# Side-chain changes in a nanobody designed against phosphoribosylglycinamide formyltransferase

Target, phosphoribosylglycinamide formyltransferase from Actinomycetes: MTGTPPRDRVVKIVGDLPEATASGDQHLTLAVRKKTFGYFLDDHHGDGIVGVALKAAAGEQDALVRSDPSRYYVPSYLGSKGWVGVRLDVDGVDWGEVRELITEAYRLQAPRTLLRQLSEHS

Starting nanobody (both chains are numbered sequentially): QVQLVETGGGLVQPGGSLKLSCAASGSTFGIFRMGWYRQAPGKQRELVATMRRSRPLFSEDSVKGRFTISRDNAKNTVYLQMNSLKPEDTAVYYCNAASVDGEYFEYWGQGTQVTVSS

Computed backbone of the complex, before any changes:
Amino acid sequence: MTGTPPRDRVVKIVGDLPEATASGDQHLTLAVRKKTFGYFLDDHHGDGIVGVALKAAAGEQDALVRSDPSRYYVPSYLGSKGWVGVRLDVDGVDWGEVRELITEAYRLQAPRTLLRQLSEHS
Amino acid sequence: QVQLVETGGGLVQPGGSLKLSCAASGSTFGIFRMGWYRQAPGKQRELVATMRRSRPLFSEDSVKGRFTISRDNAKNTVYLQMNSLKPEDTAVYYCNAASVDGEYFEYWGQGTQVTVSS
């Protein structure tokens, strides 16, 4: 018996963010008020990777990938925008860190009124 | 909107140890990364170590194994434990915090002097 699927864990994390949605089936678009801040991707374009591609602050893609290229990667197309890929298909996924990264991506996209709600409830 | 205050600097002999602290105050909820930079006289400021809320992210090669970065997230405080200090570690050490609140911000402390001298 495996643990909770990565997809379900991502949905739960997104569900804790004000007005954030995770929509789709095999792949999920992570959005707030119709603005995308991430994707859950399961073997997207046959790459064999289960992960999330996330909006990231300037310089964070390079810092994360350099810190551990076995966990972090430069996603196709989104990589040129500074987005970072996080593998969820490796041993020892740190789901606390994944939550931090998803929340950070959300904070880069969400309007200020929602950010105030998040800071008041965290 | 974030204020950073460094403490823990001083004069120490080669081989000695110091622990730097940096406390953040103000609108700290969005801080996702804290770290330490240093600047020696006549040199550019250089990154020493950073960490995200849950784990260390980077340490400069010359300090690996000697310096350990850590955080107390409840106190919004980052630490730098500096062991086996060498004269070339002499610098002003600056705390840095990166924050996201709709957009990216960086904040800097005033710095604390570390002097390693016999």

Every structure and outcome here was computed, and none was measured in an assay.

## 1. Position 30

The first mutant carried Gly30→Ile in the binder's CDR1, where glycine had grazed target Arg107. With this change introduced, predicted affinity fell, and the starting design remained the incumbent, or best so far. No reliable pose emerged, and so marginal a contact did not explain the loss.

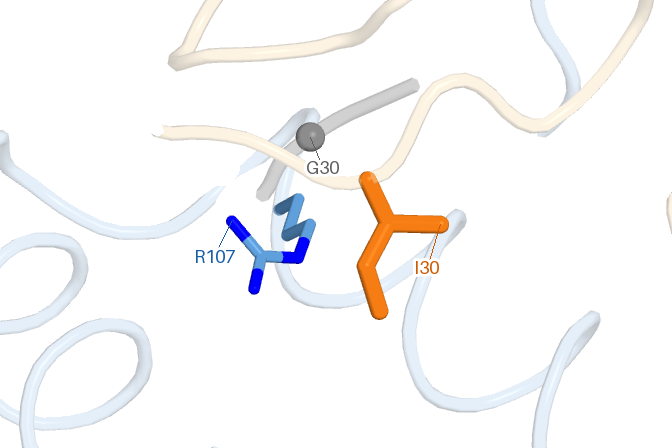
Gly30→Ile beside target Arg107, with the old side chain gray, the new one orange and target residues blue. Throughout, dashed lines are the polar contacts of just the one model drawn; the text goes by what most predictions agree on, which may be fewer bonds.

## 2. Position 52

Arg52→Thr replaced a CDR2 arginine that formed salt bridges with the target's helical Glu60 and Glu104. Predicted affinity was severely compromised. The mutant could not be placed with confidence, probably because a short, neutral threonine could not bridge the two carboxylates.

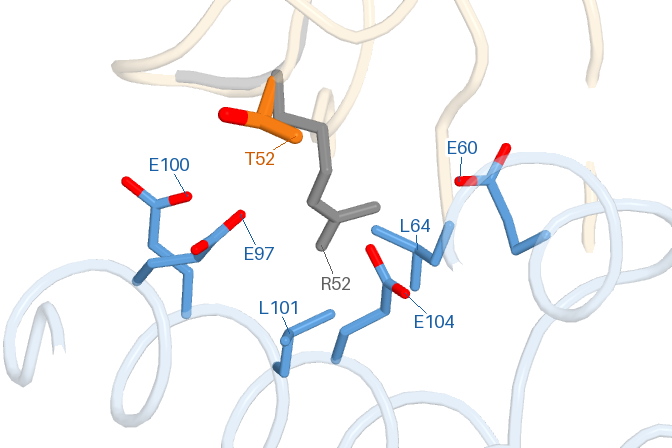
Arg52→Thr, overlaid on the earlier pose, near target Glu60 and Glu104.

## 3. Positions 32, 54, 55 and 104

This mutant combined Phe32→Tyr, Ser54→Thr, Arg55→Lys and Tyr104→Asn. On the target, Phe32 had packed against Glu60 and Glu104, Ser54 had hydrogen-bonded to Glu100, and Tyr104 had rested on Ala57. Arg55 had paired with target Glu97 and hydrogen-bonded to Ser67 and Tyr72. The combination was predicted to be strongly affinity-reducing. It gave no dependable pose, and no single change could be blamed.

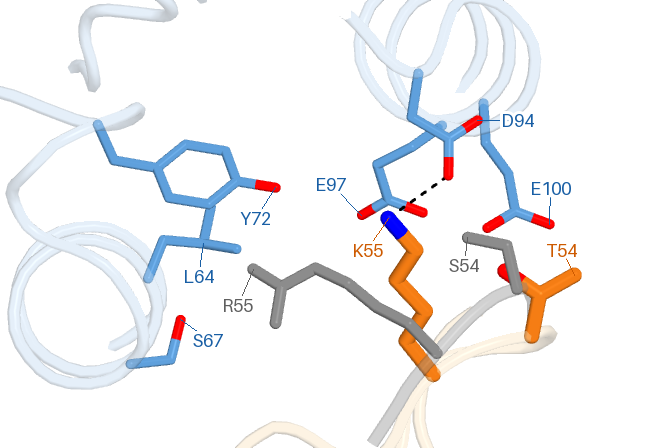
Arg55→Lys and Ser54→Thr near target Ser67, Tyr72, Glu97 and Glu100.

## 4. Position 100

Val100→Ile enlarged a CDR3 residue that packed against the target's helical Arg107 and Leu108. The modelled complex showed essentially unchanged binding, and the incumbent was kept. Isoleucine preserved both contacts and reached target Glu104, suggesting room for an extra methylene but little reward for it.

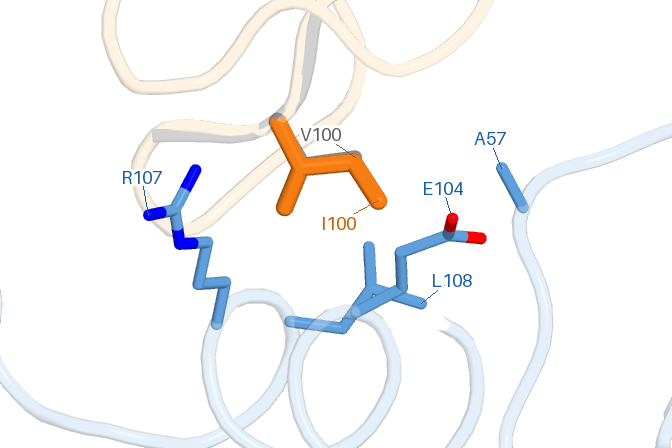
Val100→Ile with target Glu104, Arg107 and Leu108.

## 5. Position 101

Asp101→Val replaced the CDR3 partner in a salt bridge with target Arg112. The swap left a much weaker predicted binder, with no trustworthy pose. Either the lost charge or the arrival of a branched, nonpolar group might have been responsible.

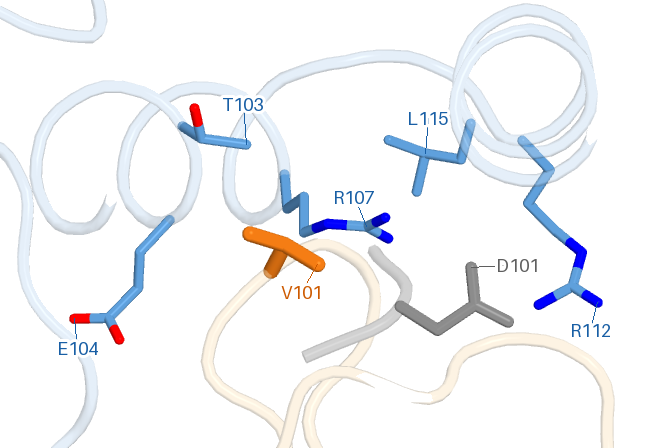
Asp101→Val, overlaid on the earlier pose, near target Arg107, Arg112 and Leu115.

## 6. Position 104

Tyr104→Trp enlarged the CDR3 ring lying on Ala57, in a target loop. Predicted affinity rose, and this mutant became the incumbent. The indole covered target Ala57 and Ala58, while binder Leu57 lost its packing on target Ala63 and Leu64. Broader coverage of the loop may have helped in this background.

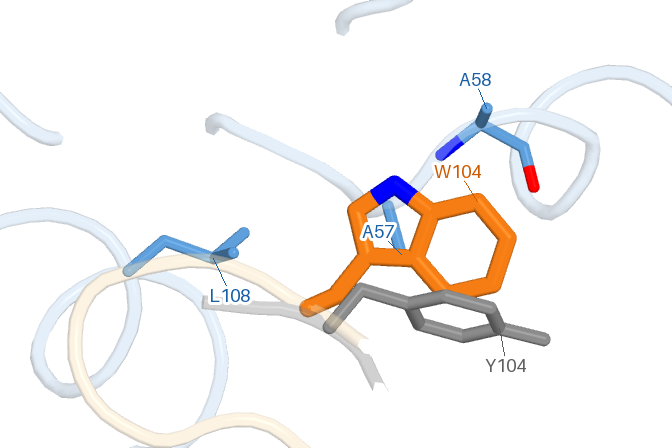
Tyr104→Trp with target Ala57 and Ala58.

## 7. Position 30

Gly30→Ile was next made in the Trp104 incumbent, where glycine still skimmed target Arg107. Predicted affinity was compromised. Isoleucine made no persistent target contact, leaving the cause unclear.

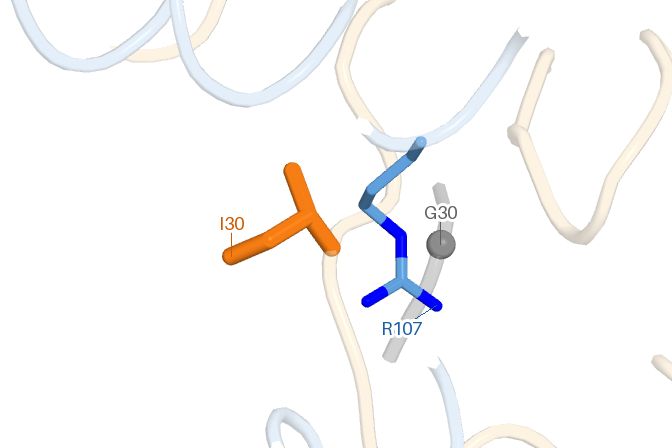
Gly30→Ile near target Arg107.

## 8. Positions 29, 30, 101 and 105

This mutant joined Phe29→Asp and Gly30→Ile in CDR1 with Asp101→Ser and Phe105→Leu in CDR3. Phe29 had packed on target Ser119, Gly30 had grazed Arg107, and Asp101 had paired with Arg112, while Phe105 had no lasting contact. The set was predicted to be affinity-enhancing, and all four changes were carried forward.

Asp29 formed a salt bridge with target Arg107, hydrogen-bonded to Ser119 and packed against Ser119 and Ser122. Ile30 and Ser101 only brushed the target, and Leu105 remained uninvolved. A carboxylate suited this basic, polar patch, although the mutant did not isolate its contribution. The salt bridge to target Arg112 was evidently dispensable here.

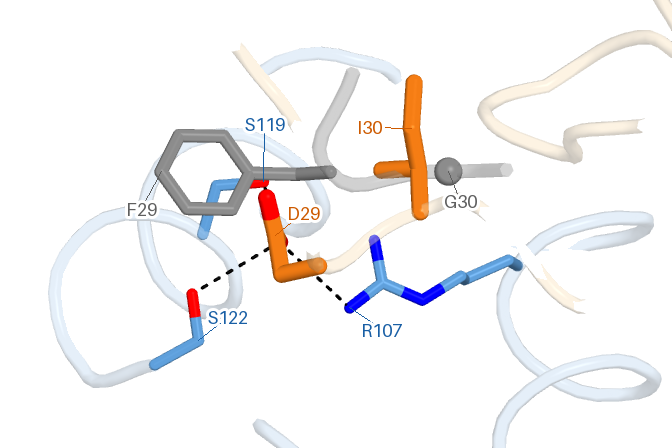
Phe29→Asp and Gly30→Ile with target Arg107, Ser119 and Ser122.

## 9. Position 101

Ser101→Lys lengthened a binder residue in light contact with target Arg107 and Leu115. The modelled complex showed impaired binding. Lysine made the same faint contacts, and its positive charge was perhaps unwelcome beside the arginine.

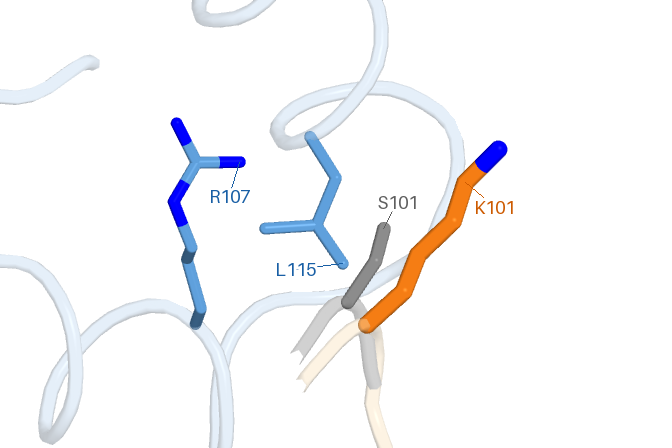
Ser101→Lys near target Arg107 and Leu115.

## 10. Position 29

Asp29→Phe restored the original residue in place of the aspartate that engaged target Arg107, Ser119 and Ser122. The swap left a far weaker predicted binder that could not be confidently positioned. This single reversion showed that the incumbent depended on Asp29, presumably for polar bonds that a phenyl ring could not make.

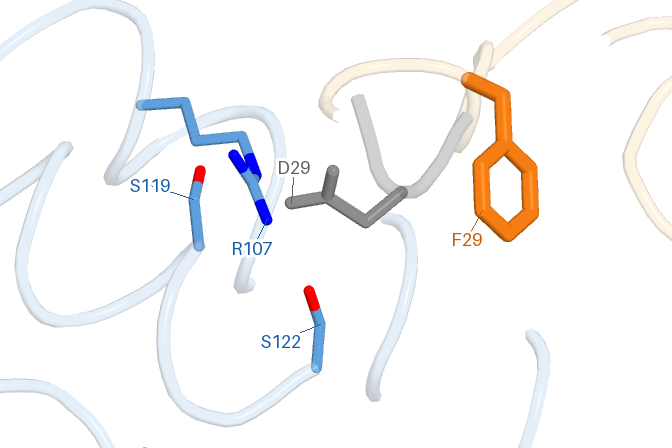
Asp29→Phe, overlaid on the earlier pose, with target Arg107, Ser119 and Ser122.

## 11. Positions 30, 52, 55 and 102

Ile30→Lys, Arg52→Met, Arg55→Ser and Gly102→Lys were made together. Ile30 had brushed target Arg107 and Ser119, and Gly102 had shared a backbone hydrogen bond with Arg107. Arg52 had bridged target Glu60 and Glu104, and Arg55 had hydrogen-bonded to Ser67 and Tyr72. Predicted affinity fell steeply, and no credible pose remained. Removing two arginines from an acidic surface was a plausible cause, though inseparable from the other changes.

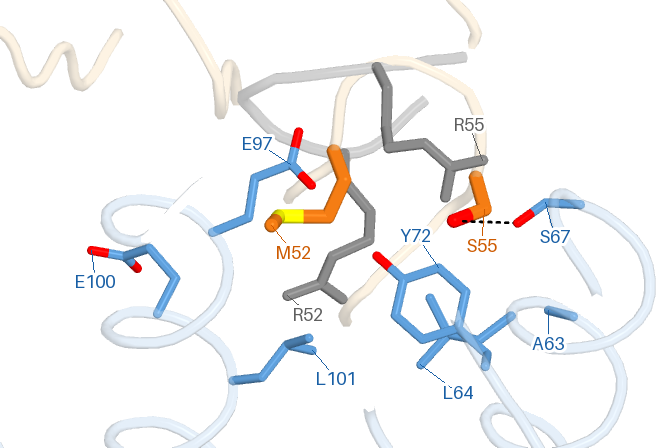
Arg52→Met and Arg55→Ser near target Ser67, Tyr72, Glu97 and Leu101.

## 12. Positions 33, 52, 55 and 57

This mutant carried Arg33→Tyr, Arg52→Trp, Arg55→Lys and Leu57→Tyr. Arg33 and Arg52 had both paired with target Glu60, and Arg52 also with Glu104. Arg55 had engaged target Ser67 and Tyr72, while Leu57 had skimmed the Glu60–Ser67 stretch. Predicted affinity was compromised.

The binder adopted a different pose, with Trp52 on target Val11, Lys12, Gly15 and Asp16, Tyr33 on Lys12, and Lys55 grazing Glu19 and Ala20. Tyr57 made no stable contact. Losing both partners of Glu60 may have released the binder from its original site.

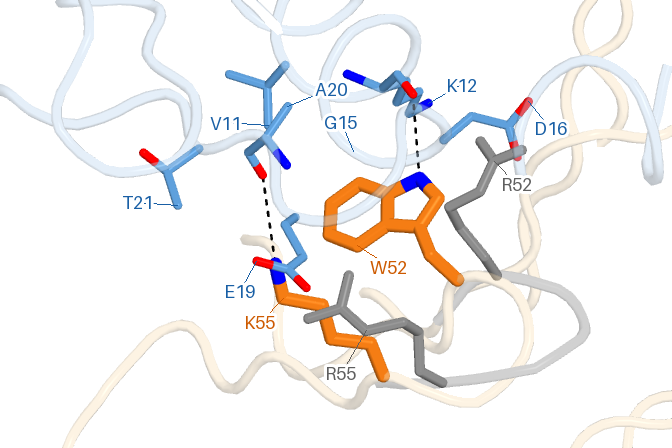
Arg52→Trp and Arg55→Lys, with the old binder overlaid on the new pose, near target Val11, Lys12, Asp16 and Glu19.

## 13. Position 100

Val100→Glu put a charge on the binder residue packed against target Glu104, Arg107 and Leu108. The change was predicted to be strongly affinity-reducing, and no reliable pose was found. Despite the nearby arginine, a carboxylate probably fared badly against a leucine and another glutamate.

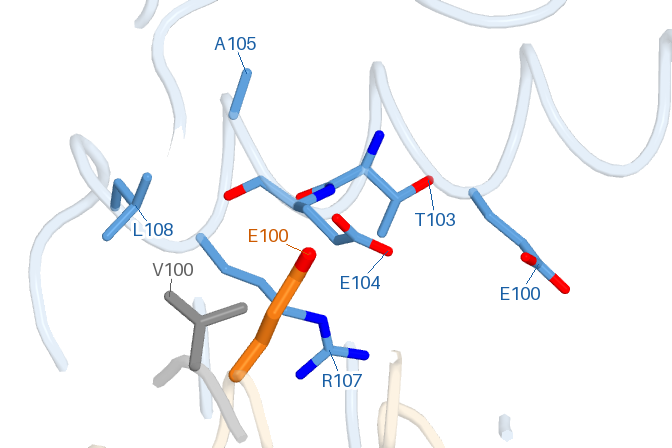
Val100→Glu, overlaid on the earlier pose, with target Glu104, Arg107 and Leu108.

## 14. Positions 29, 32, 53 and 57

Asp29→Glu, Phe32→Val, Arg53→His and Leu57→Tyr were combined. On the target, Asp29 had bonded to Arg107 and Ser119, Phe32 had covered Ala57, Glu60 and Glu104, Arg53 had packed on Glu100, and Leu57 had made only glancing contacts. The modelled complex showed greatly impaired binding.

His53 stayed on target Glu100, Tyr57 reached Ser67, and Arg55 gained a salt bridge with Asp68. Glu29 and Val32, however, both lost steady contact, suggesting that CDR1 needed shape as well as charge or hydrophobicity.

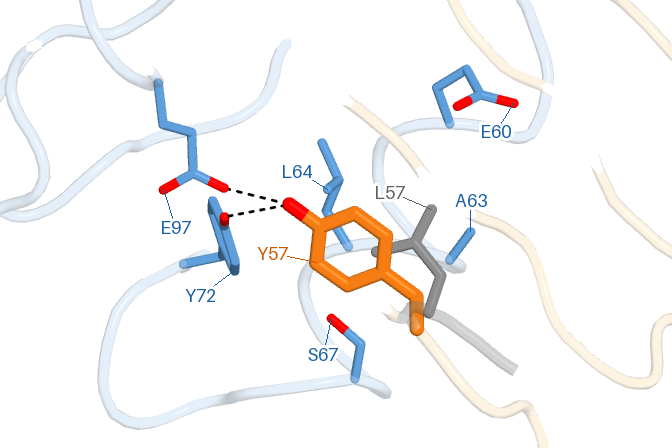
Leu57→Tyr near target Ala63, Leu64 and Ser67.

## 15. Position 104

Trp104→Tyr returned the original ring to the position facing target Ala57. The swap gave a stronger predicted binder, which became the incumbent. Tyrosine kept that contact, while binder Arg55 lost its interactions with target Tyr72, so the contacts did not explain the gain. The preferred ring apparently depended on the four changes adopted since mutant 6.

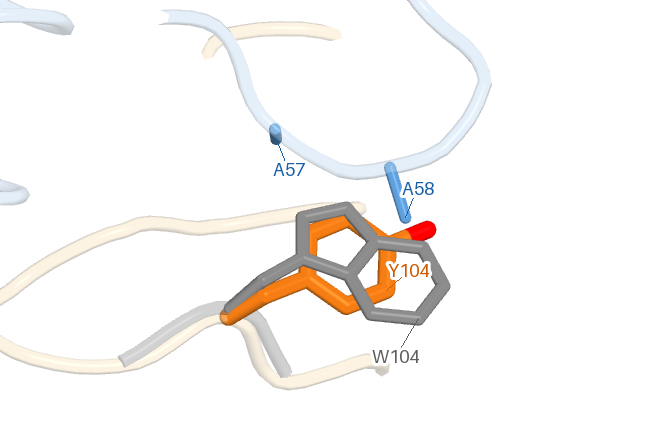
Trp104→Tyr with target Ala57 and Ala58.

## 16. Position 32

Phe32→Tyr added a hydroxyl to the CDR1 ring packed against target Ala57, Glu60 and Glu104. Predicted affinity fell sharply. Tyrosine touched the same three residues, so no lost contact accounted for the drop; burying the hydroxyl may have been costly.

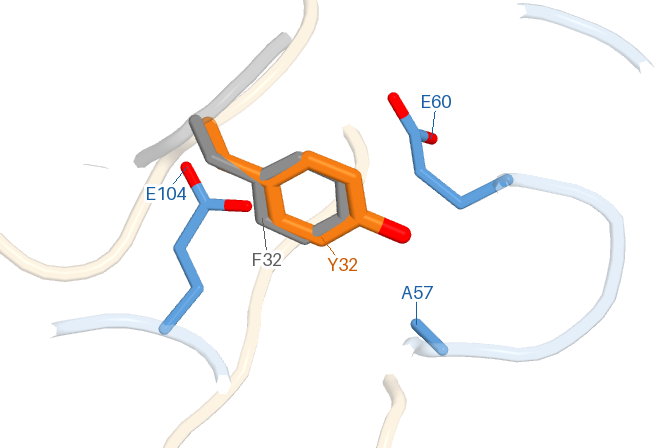
Phe32→Tyr with target Ala57, Glu60 and Glu104.

## 17. Position 100

Val100→Tyr placed a ring where the binder's valine met target Glu104, Arg107 and Leu108. Predicted affinity was compromised. Tyr100 retained only the last two contacts, while binder Gly102 lost its backbone hydrogen bond and Tyr104 left target Ala57. Binder Arg55 also lost its bond to target Ser67 and approached the like-charged Arg71. The ring was probably too bulky for CDR3 to stay seated.

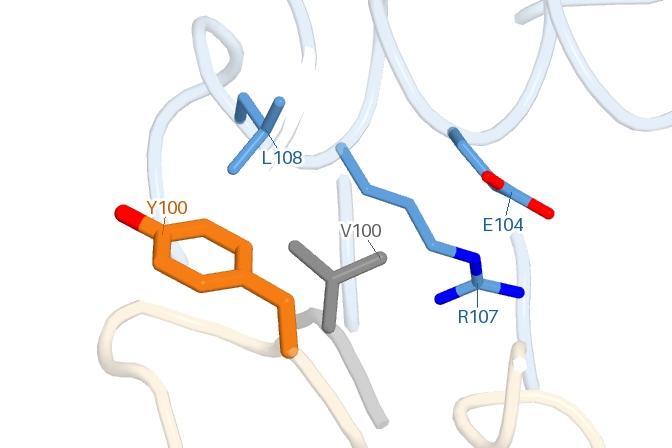
Val100→Tyr with target Glu104, Arg107 and Leu108.

## 18. Positions 32, 55, 100 and 101

This mutant combined Phe32→Leu, Arg55→Tyr, Val100→Gln and Ser101→Phe. Phe32 and Val100 had packed on either side of target Glu104, Arg55 had hydrogen-bonded to Ser67, and Ser101 had brushed Arg107 and Leu115. The set was predicted to be strongly affinity-reducing.

The pose shifted, bringing Leu32 onto target Arg107 and Leu108, Tyr55 onto Glu97 and Glu100, Gln100 to the Ala58 backbone, and Phe101 onto Pro111, Arg112 and Leu115. Binder Asp29 exchanged target Arg107 for Arg112 and Arg116, and Arg52 lost Glu60. The new contacts apparently could not replace the original pairings.

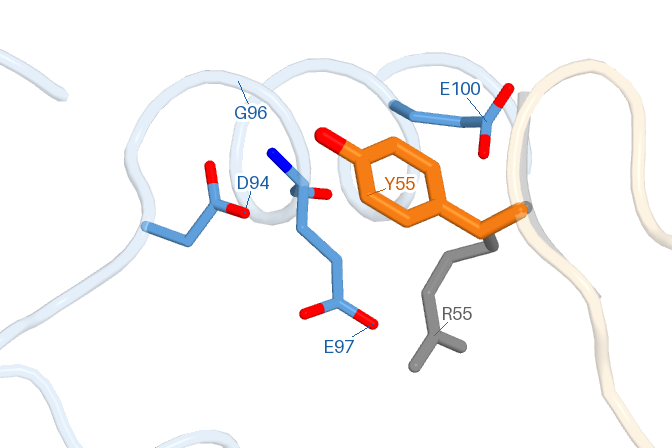
Arg55→Tyr, with the old binder overlaid on the new pose, near target Gly96, Glu97 and Glu100.

## 19. Positions 52, 57, 102 and 104

Arg52→Lys, Leu57→Lys, Gly102→Thr and Tyr104→Met were made together. On the target, Arg52 had bridged Glu60 and Glu104, Leu57 had skimmed the Glu60–Ser67 stretch, Gly102 had bonded to the Arg107 backbone, and Tyr104 had rested on Ala57. Predicted binding was severely impaired, with no dependable pose. Lysine may have been unable to span two carboxylates as arginine did, but the other changes confounded that inference.

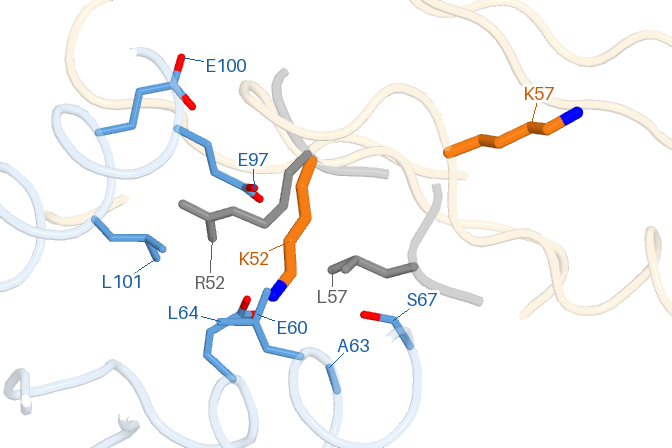
Arg52→Lys and Leu57→Lys, overlaid on the earlier pose, near target Glu60, Leu64 and Ser67.

## The resulting design

Mutant 15 was the best overall, carrying Phe29→Asp, Gly30→Ile, Asp101→Ser and Phe105→Leu relative to the start. Its predicted binding was far better than the starting design's, although its interface was modelled with only moderate confidence.

Final nanobody: QVQLVETGGGLVQPGGSLKLSCAASGSTDIIFRMGWYRQAPGKQRELVATMRRSRPLFSEDSVKGRFTISRDNAKNTVYLQMNSLKPEDTAVYYCNAASVSGEYLEYWGQGTQVTVSS

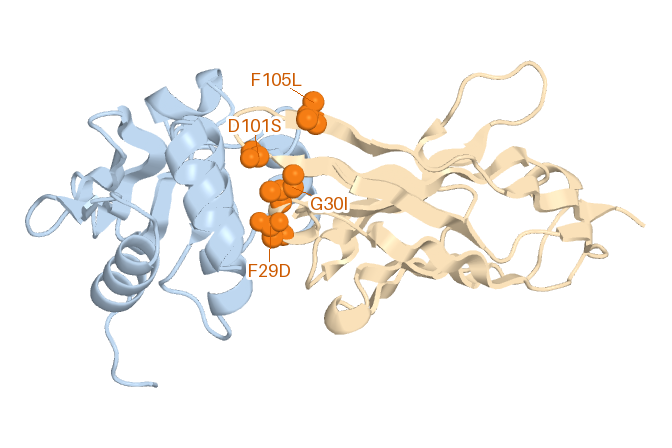
The final complex, with the target pale blue, the binder pale orange and side chains differing from the start as orange spheres.

## What the predictions favored

The predictions favored complementary charges at two sites. Binder Arg52 bridged target Glu60 and Glu104, with Arg33 also pairing with Glu60, while binder Asp29 engaged target Arg107, Ser119 and Ser122. Nonpolar packing completed the core: phenylalanine at binder position 32, and valine or isoleucine at 100 against target Leu108.

Binder Gly102 supplied a backbone hydrogen bond, and Arg53 and Arg55 touched target Glu100 and Ser67, though none was tested alone. Binder position 104 accepted either tyrosine or tryptophan over target Ala57, with tyrosine preferred in the final background. Ile30, Ser101 and Leu105 had no demonstrated individual benefit.

In the binder, the predictions argued against replacing Arg52 or Asp29, adding a hydroxyl to Phe32, placing an acid or a bulky ring at 100, and putting valine or lysine at 101.